# Nanobody variants against an MPN domain-containing protein

Target, an MPN domain-containing protein from Gammaproteobacteria: MIDRYFSLPNSAGTLQFSGSVLEHIYSYAQIKRNDKEAGGQLFSMTPHKKLVVISLATGPNSNDTRSMTHFNPCLRQLNKDRERLFNDGFHAVGLWHTHPESTPNPSNEDRITTLKYLEAFNGDMSGFIQVIIGNNCSLESLCVWLASTDKNNRWVKLKEVKI

Starting nanobody, numbered sequentially along the chain: QVQLVESGGGLVQPGGSLRLSCAASGFDLDEYAMNWVRQPPGKGLEWVSDIYFDGSYTTYVDSVEGRFTIIRDNDKKMVYLQMTSLKTEDTAVYYCAKDRGIFYKNRLDHEGQGTQVTVSS

This is the structural model for those sequences.
């Protein structure tokens, strides 16, 4: 898959998904009736730069709770993976998961899962990427938000841009 | 290797002006947002100002807004802090630093030795 680019708000730069990350995420799209939701973490080696490259996606893990309509990650395993990958220069910047509909929107459950995940950062995050993949492998089924972790706790849907 | 070298500090009377400079080397300055932080005598670090990649967006701590201006020159690899209407409360060692980006809250730290600003009558 080719790389895809999204504009970050307030002229804060550009978010780039590498083709290998897109291949990983799209491989779990729920295209068959009984496919389970999947999800995991997103990592960048350049989280502080103008161009933020998402170069690694992980998950799902064997200990995750998965059904056709629910995904609940094993937080203990996510914490272990994040610590290991940090030693290799990877910084956790987001979560991804799948939805059984073609054009997904975040649910209340997605927000709760994000809040529980972020507890491990002890308030050090100011922004966080949420990716949701719909069920048909179309370009439009990739939906991306920047979640604010500040007092407003606002999720802003990112616009895809051409290079 | 990354280096940030601050200069331009000095002794000035209240109401005076100074321009601080930060020379960057070992990295592409235009890929980073940049900060000024300061350390008053006997106190911890305080965030002062930041400036985005091309200079299009700047923010300031309330106590210096309207008096201080952060400027960058990516071609010369320089960041500046233009200070006017200086007060005794502005006395500190001033440091520039790379911003941690939009995902992380800024850590109040520094890499250079800083430049001393003393505002005294």
């Amino acid at each position: 898959m080719i790389d895809r680019y999204f504009s970050l708000p307030n002229s804060a730069g550009t978010l780039q998904f590498s083709g290998s990350v897109l291949e990983h995420i799209y491989s779990y799209a729920q295209i068959k009736r009984n496919d389970k939701e999947a999800g995991g973490q997103l990592f960048s080696m350049t989280p502080h730069k103008k161009l933020v490259v998402i170069s690694l996606a992980t998950g799902p893990n064997s200990n995750d709770t998965r059904s056709m309509t629910h995904f609940n990650p094993c937080l203990r395993q996510l914490n272990k993976d994040r610590e290991r990958l940090f030693n290799d220069g990877f910084h956790a910047v987001g979560l991804w998961h799948t939805h059984p509909e073609s054009t997904p929107n975040p649910s209340n459950e997605d927000r709760i899962t994000t809040l529980k995940y972020l507890e491990a950062f002890n308030g050090d995050m100011s922004g966080f990427i949420q990716v949701i993949i719909g069920n048909n492998c179309s370009l439009e089924s990739l939906c991306v938000w920047l979640a604010s972790t500040d007092k407003n706790n606002r999720w802003v849907k990112l616009k895809e841009v051409k290079i | 290797q990354v280096q940030l070298v601050e200069s331009g500090g000095g002794l000035v009377q209240p109401g005076g002006s100074l321009r601080l400079s930060c020379a960057a080397s070992g990295f592409d300055l235009d890929e980073y947002a940049m900060n000024w932080v300061r350390q008053p005598p006997g106190k911890g670090l305080e965030w002062v100002s930041d400036i985005y990649f091309d200079g299009s967006y700047t923010t300031y701590v309330d106590s210096v807004e309207g008096r201080f201006t952060i400027i960058r020159d990516n071609d010369k690899k320089m960041v500046y802090l233009q200070m006017t209407s200086l007060k005794t409360e502005d006395t500190a060692v001033y440091y520039c630093a790379k911003d941690r980006g939009i995902f992380y809250k800024n850590r109040l730290d520094h890499e250079g030795q800083g430049t001393q600003v003393t505002v005294s009558s």

All structures, and all verdicts on whether binding rose, fell or held, were computed rather than measured.

Variant 1. The model said that F103T with Y104W, both in the binder's CDR3, greatly weakened the interface relative to the start. F103 had rested against target P47, V52, V93 and I129, and Y104 against target P47 and M125. The variant could not be placed reliably. Threonine may have been too small and polar for that hydrophobic patch, or tryptophan too bulky beside it.

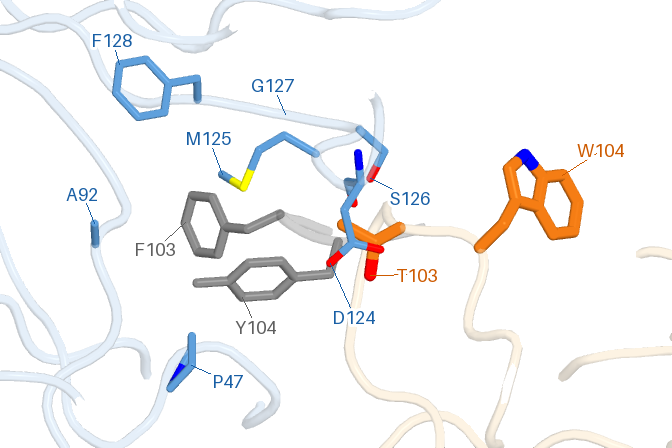
Y104W and F103T laid onto the earlier pose, with old side chains gray, new ones orange, and target residues including P47, A92 and M125 blue. Dashes in these pictures mark polar contacts in a single prediction; the text goes by what most predictions agree on, which may be fewer bonds.

Variant 2. With F53P in CDR2 and F103I, the binder was predicted to hold the target far more loosely than the start did. F53 had lain against target A12, K49 and K50, but now no convincing pose emerged. Proline may have distorted CDR2, and isoleucine, though hydrophobic, lacks the ring's shape. Their effects could not be separated.

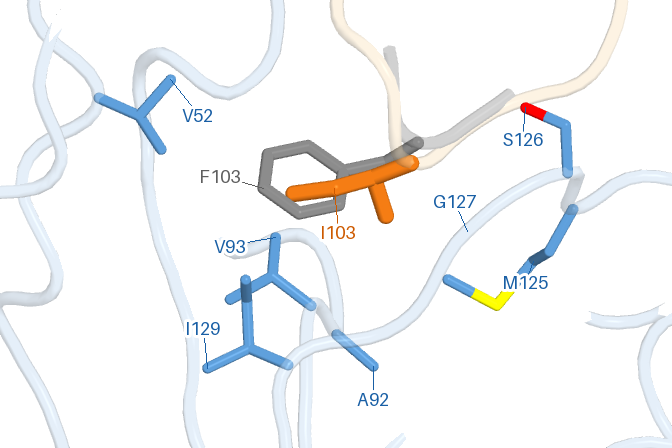
F103I, with target residues including V52, V93 and I129.

Variant 3. Y52S, in CDR2, greatly strengthened predicted binding and became the running best. Tyrosine had touched target S11 and A12, whereas serine touched only S11. Binder S56 gained a hydrogen bond to target S11, and binder F53 traded target K49 for G13. The smaller side chain probably let CDR2 settle better against this target loop.

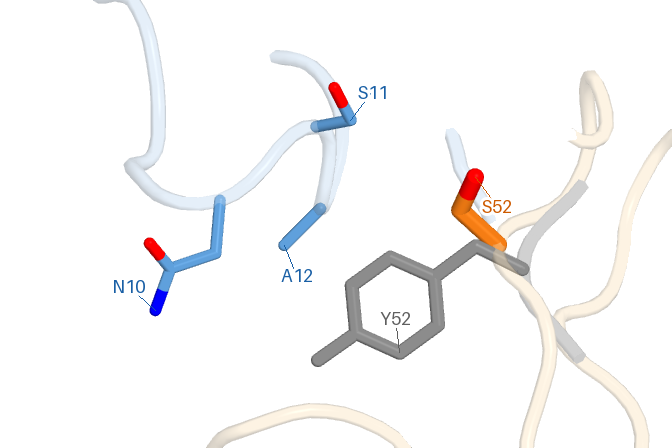
Y52S, with target N10, S11 and A12.

Variant 4. Y104S, within the binding region, strongly disfavored modelled binding. In the running best, the tyrosine had contacted target H91, F121 and M125 and hydrogen-bonded to the A92 backbone. Serine made only a backbone hydrogen bond to target S126. Binder R100 also lost its salt bridge to target D124, and binder F103 and K105 lost hydrogen bonds, suggesting that the ring had braced much of CDR3.

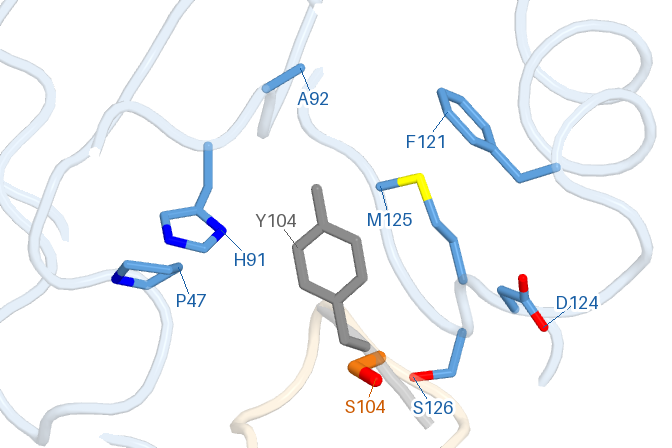
Y104S, with target residues including H91, A92, F121 and M125.

Variant 5. According to the model, F53N with F103Y severely weakened the interface. The phenylalanines had covered target A12, G13 and K50 and the hydrophobic patch, respectively, and their replacements gave no trustworthy pose. Burying a hydroxyl at 103 may have been costly, but so may losing the ring at 53.

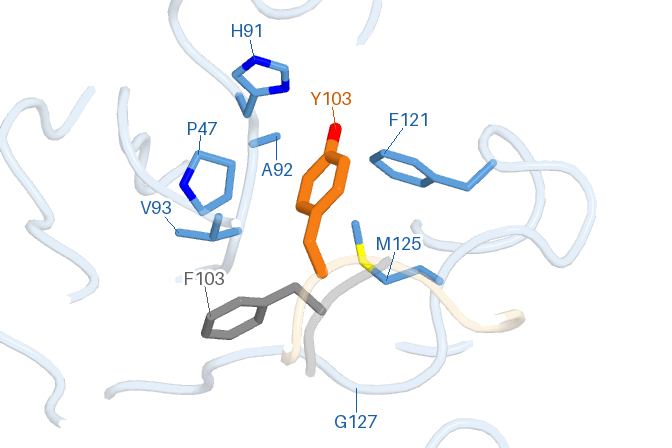
F103Y, with target residues including P47, V93 and M125.

Variant 6. As for Y104F, the binder was expected to bind much like the running best, which stayed in place. Phenylalanine gave up the hydrogen bond to target A92 and the contacts with H91 and F121, but kept M125 and lay against P47 and H48. Set beside the serine result, this suggested that the ring mattered much more than its hydroxyl.

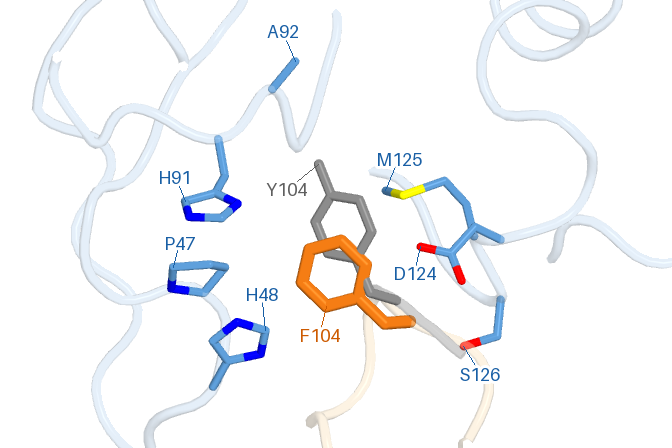
Y104F, with target residues including P47, H48, A92 and M125.

Variant 7. F103D sharply weakened computed binding. Besides filling the hydrophobic patch, F103 had paired its backbone with those of target S126 and G127. With aspartate, no dependable complex formed. This mutation isolated position 103, and the likely cost was exchanging a large nonpolar surface for a charge that is hard to bury.

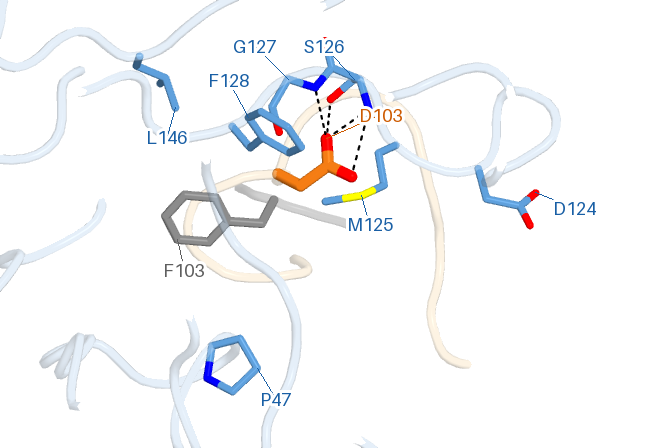
F103D, with target residues including P47, S126 and G127.

Variant 8. On the binding face, E31D in CDR1 with S52E heavily disfavored predicted binding. E31 had formed a salt bridge with target K49 and a backbone hydrogen bond with K50, while S52 had touched target S11. The variant's placement was uncertain. Aspartate may have fallen short of the lysine, or glutamate may have crowded a site that suited serine.

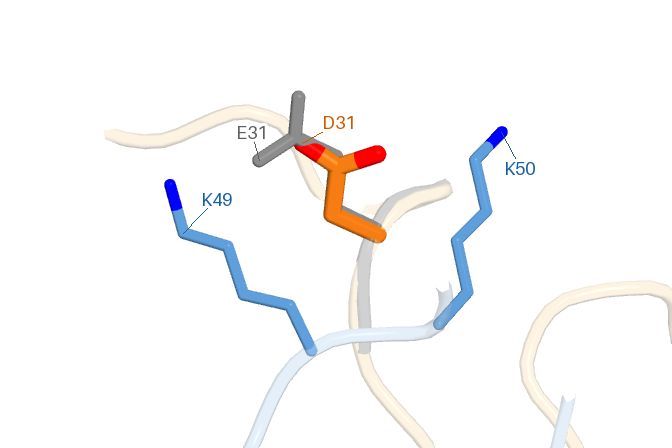
E31D laid onto the earlier pose, with target K49 and K50.

Variant 9. The model said that G101D, in CDR3, weakened the interface by a wide margin. Glycine had only grazed target P47, H48 and S126, and the variant had no reliable pose, so contacts explained little. There may have been no room for a side chain, or the loop may have needed glycine's backbone freedom.

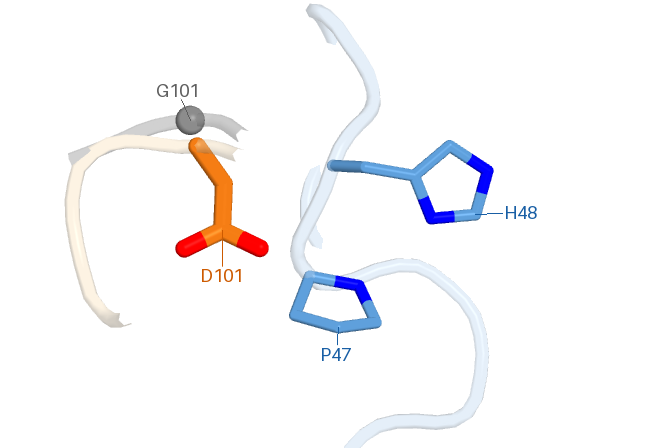
G101D, with target P47 and H48.

Variant 10. With E31I, the binder was predicted to bind more loosely than the running best. Isoleucine leaned on target K49 and K50 and kept the backbone hydrogen bond to K50, but the salt bridge to K49 was gone. Nonpolar contact with the lysines apparently did not repay the lost charge pair.

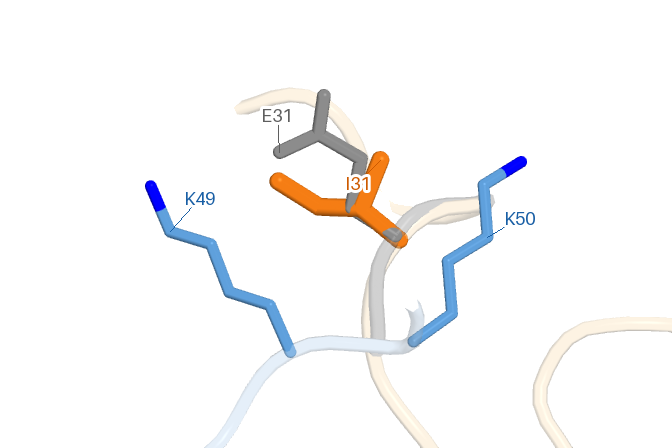
E31I, with target K49 and K50.

Variant 11. F53Y with Y57H, both in CDR2, strengthened modelled binding, and the pair joined Y52S in the running best. Both positions kept their target partners: A12, G13 and K50 for 53, and N10 for 57. In CDR3, I102, F103 and Y104 gained contacts with target P9, L146 and P47, respectively. However, I102 lost its hydrogen bond to target G127, and Y104 lost its bond to target A92 and its contact with F121. These exchanges did not clearly explain the gain, and neither mutation could be credited alone.

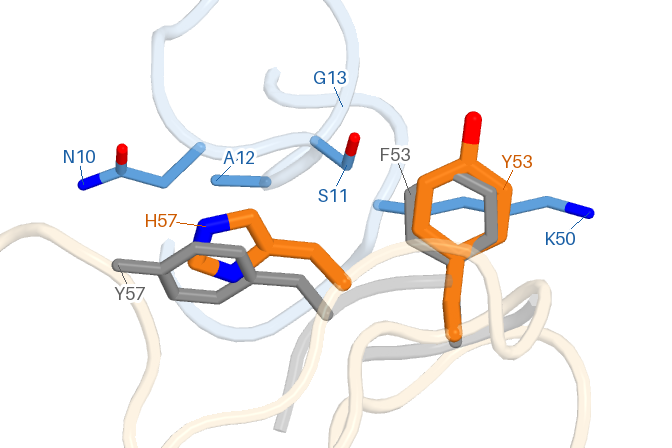
F53Y and Y57H, with target N10, S11, A12, G13 and K50.

Variant 12. E31I with H57L, within the binding loops, strongly disfavored computed binding. Position 31 lost its links to target K49 and K50, making a backbone hydrogen bond to H48 instead, and leucine let go of target N10. Binder S52 and Y53 also came away from target S11 and A12. The drop exceeded that for E31I alone, hinting that H57 helped seat CDR2, although the backgrounds differed.

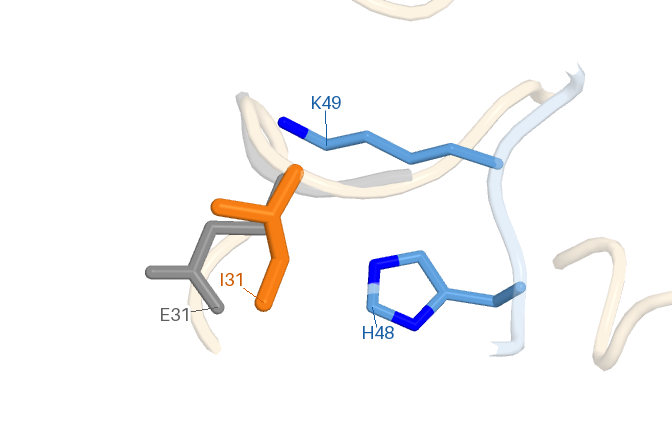
E31I, with the old binder laid onto the new pose, beside target H48 and K49.

Variant 13. In the model, F103D on the updated running best drastically weakened the interface. The ring had by then reached target L146 as well as P47, V52, V93 and I129, and aspartate again left no credible pose. The improved CDR2 evidently could not compensate.

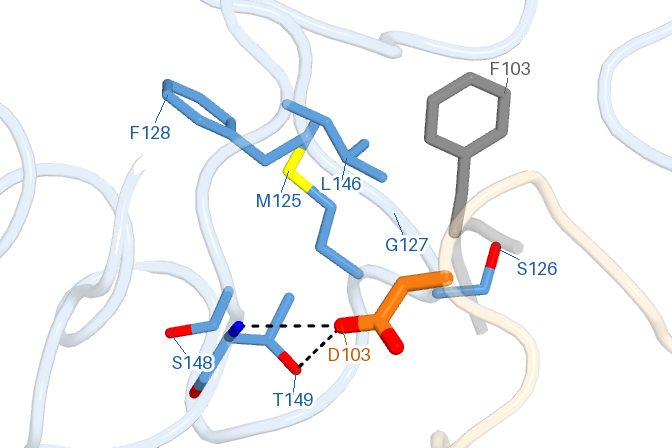
F103D, with target residues including S126, G127 and L146.

Variant 14. With Y32F in CDR1, the binder was expected to bind about as well as the running best, and the mutation was not kept. Either ring lay against target H48 and K49, so the hydroxyl seemed to add little.

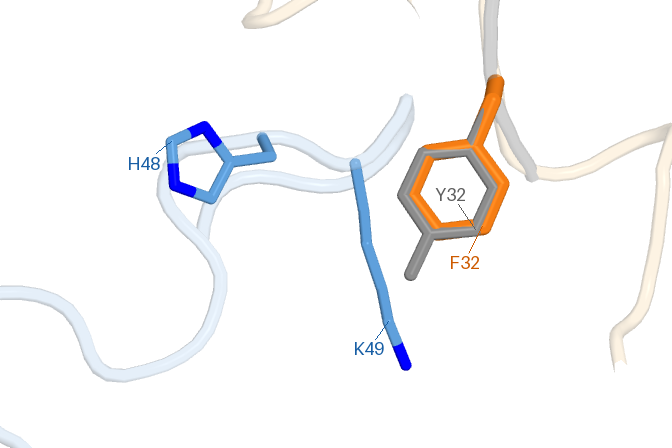
Y32F, with target H48 and K49.

Variant 15. R100G with K105R, both in CDR3, weakened predicted binding. R100 had made a salt bridge with target D124 and a backbone hydrogen bond to H48, whereas glycine merely brushed P47 and H48. K105 had run along target G123 to S126, hydrogen-bonding to the backbones of G123 and D124. Arginine kept the charge but made only a backbone hydrogen bond to S126. Binder I102 and F103 gained contacts with target G127 but lost L8 and L146, respectively. Either mutation could have caused the decline.

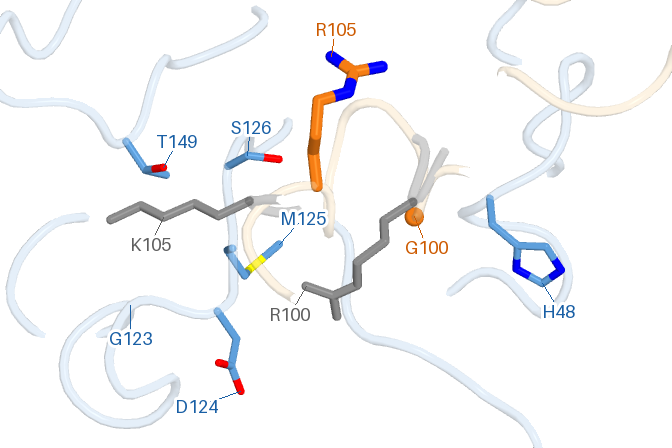
K105R and R100G, with target residues including H48, G123, D124 and S126.

The best design overall was variant 11, which carried Y52S, F53Y and Y57H and was predicted to bind far better than the start: QVQLVESGGGLVQPGGSLRLSCAASGFDLDEYAMNWVRQPPGKGLEWVSDISYDGSHTTYVDSVEGRFTIIRDNDKKMVYLQMTSLKTEDTAVYYCAKDRGIFYKNRLDHEGQGTQVTVSS

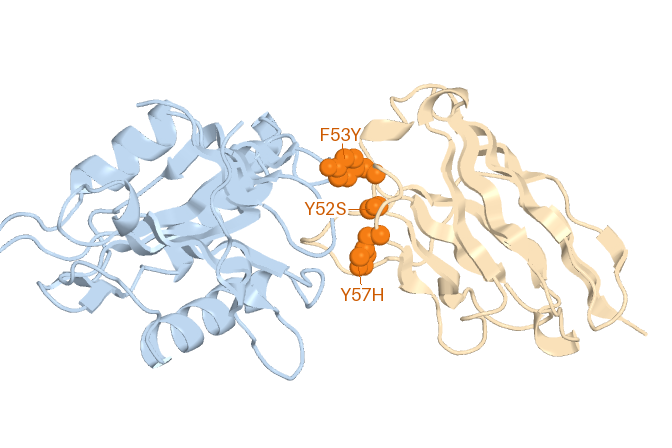
The whole final complex, with the target pale blue, the binder pale orange, and side chains that differ from the start as orange spheres.

The predictions favored a binder anchored by CDR3. That meant phenylalanine at 103 against target P47, V52, V93, I129 and L146, with its backbone paired to S126 and G127, and hydrophobic I102 alongside. They also favored glycine at 101 and a ring at 104, where tyrosine and phenylalanine served about equally. Around this core, they preferred glutamate at 31 facing target K49, and R100 with K105 along the target loop bearing D124. Either tyrosine or phenylalanine suited binder position 32. In CDR2, small serine at 52 and the combination of Y53 and H57 best fitted target N10 to G13.

The changes to avoid, by the same predictions, were aspartate at binder position 101 or 103, loss of the ring at 104, bulk at 52, and a hydrophobic replacement for the charge at 31. Threonine, isoleucine and tyrosine at 103 also fared badly, but were tried only alongside other mutations, so the case against them was less certain.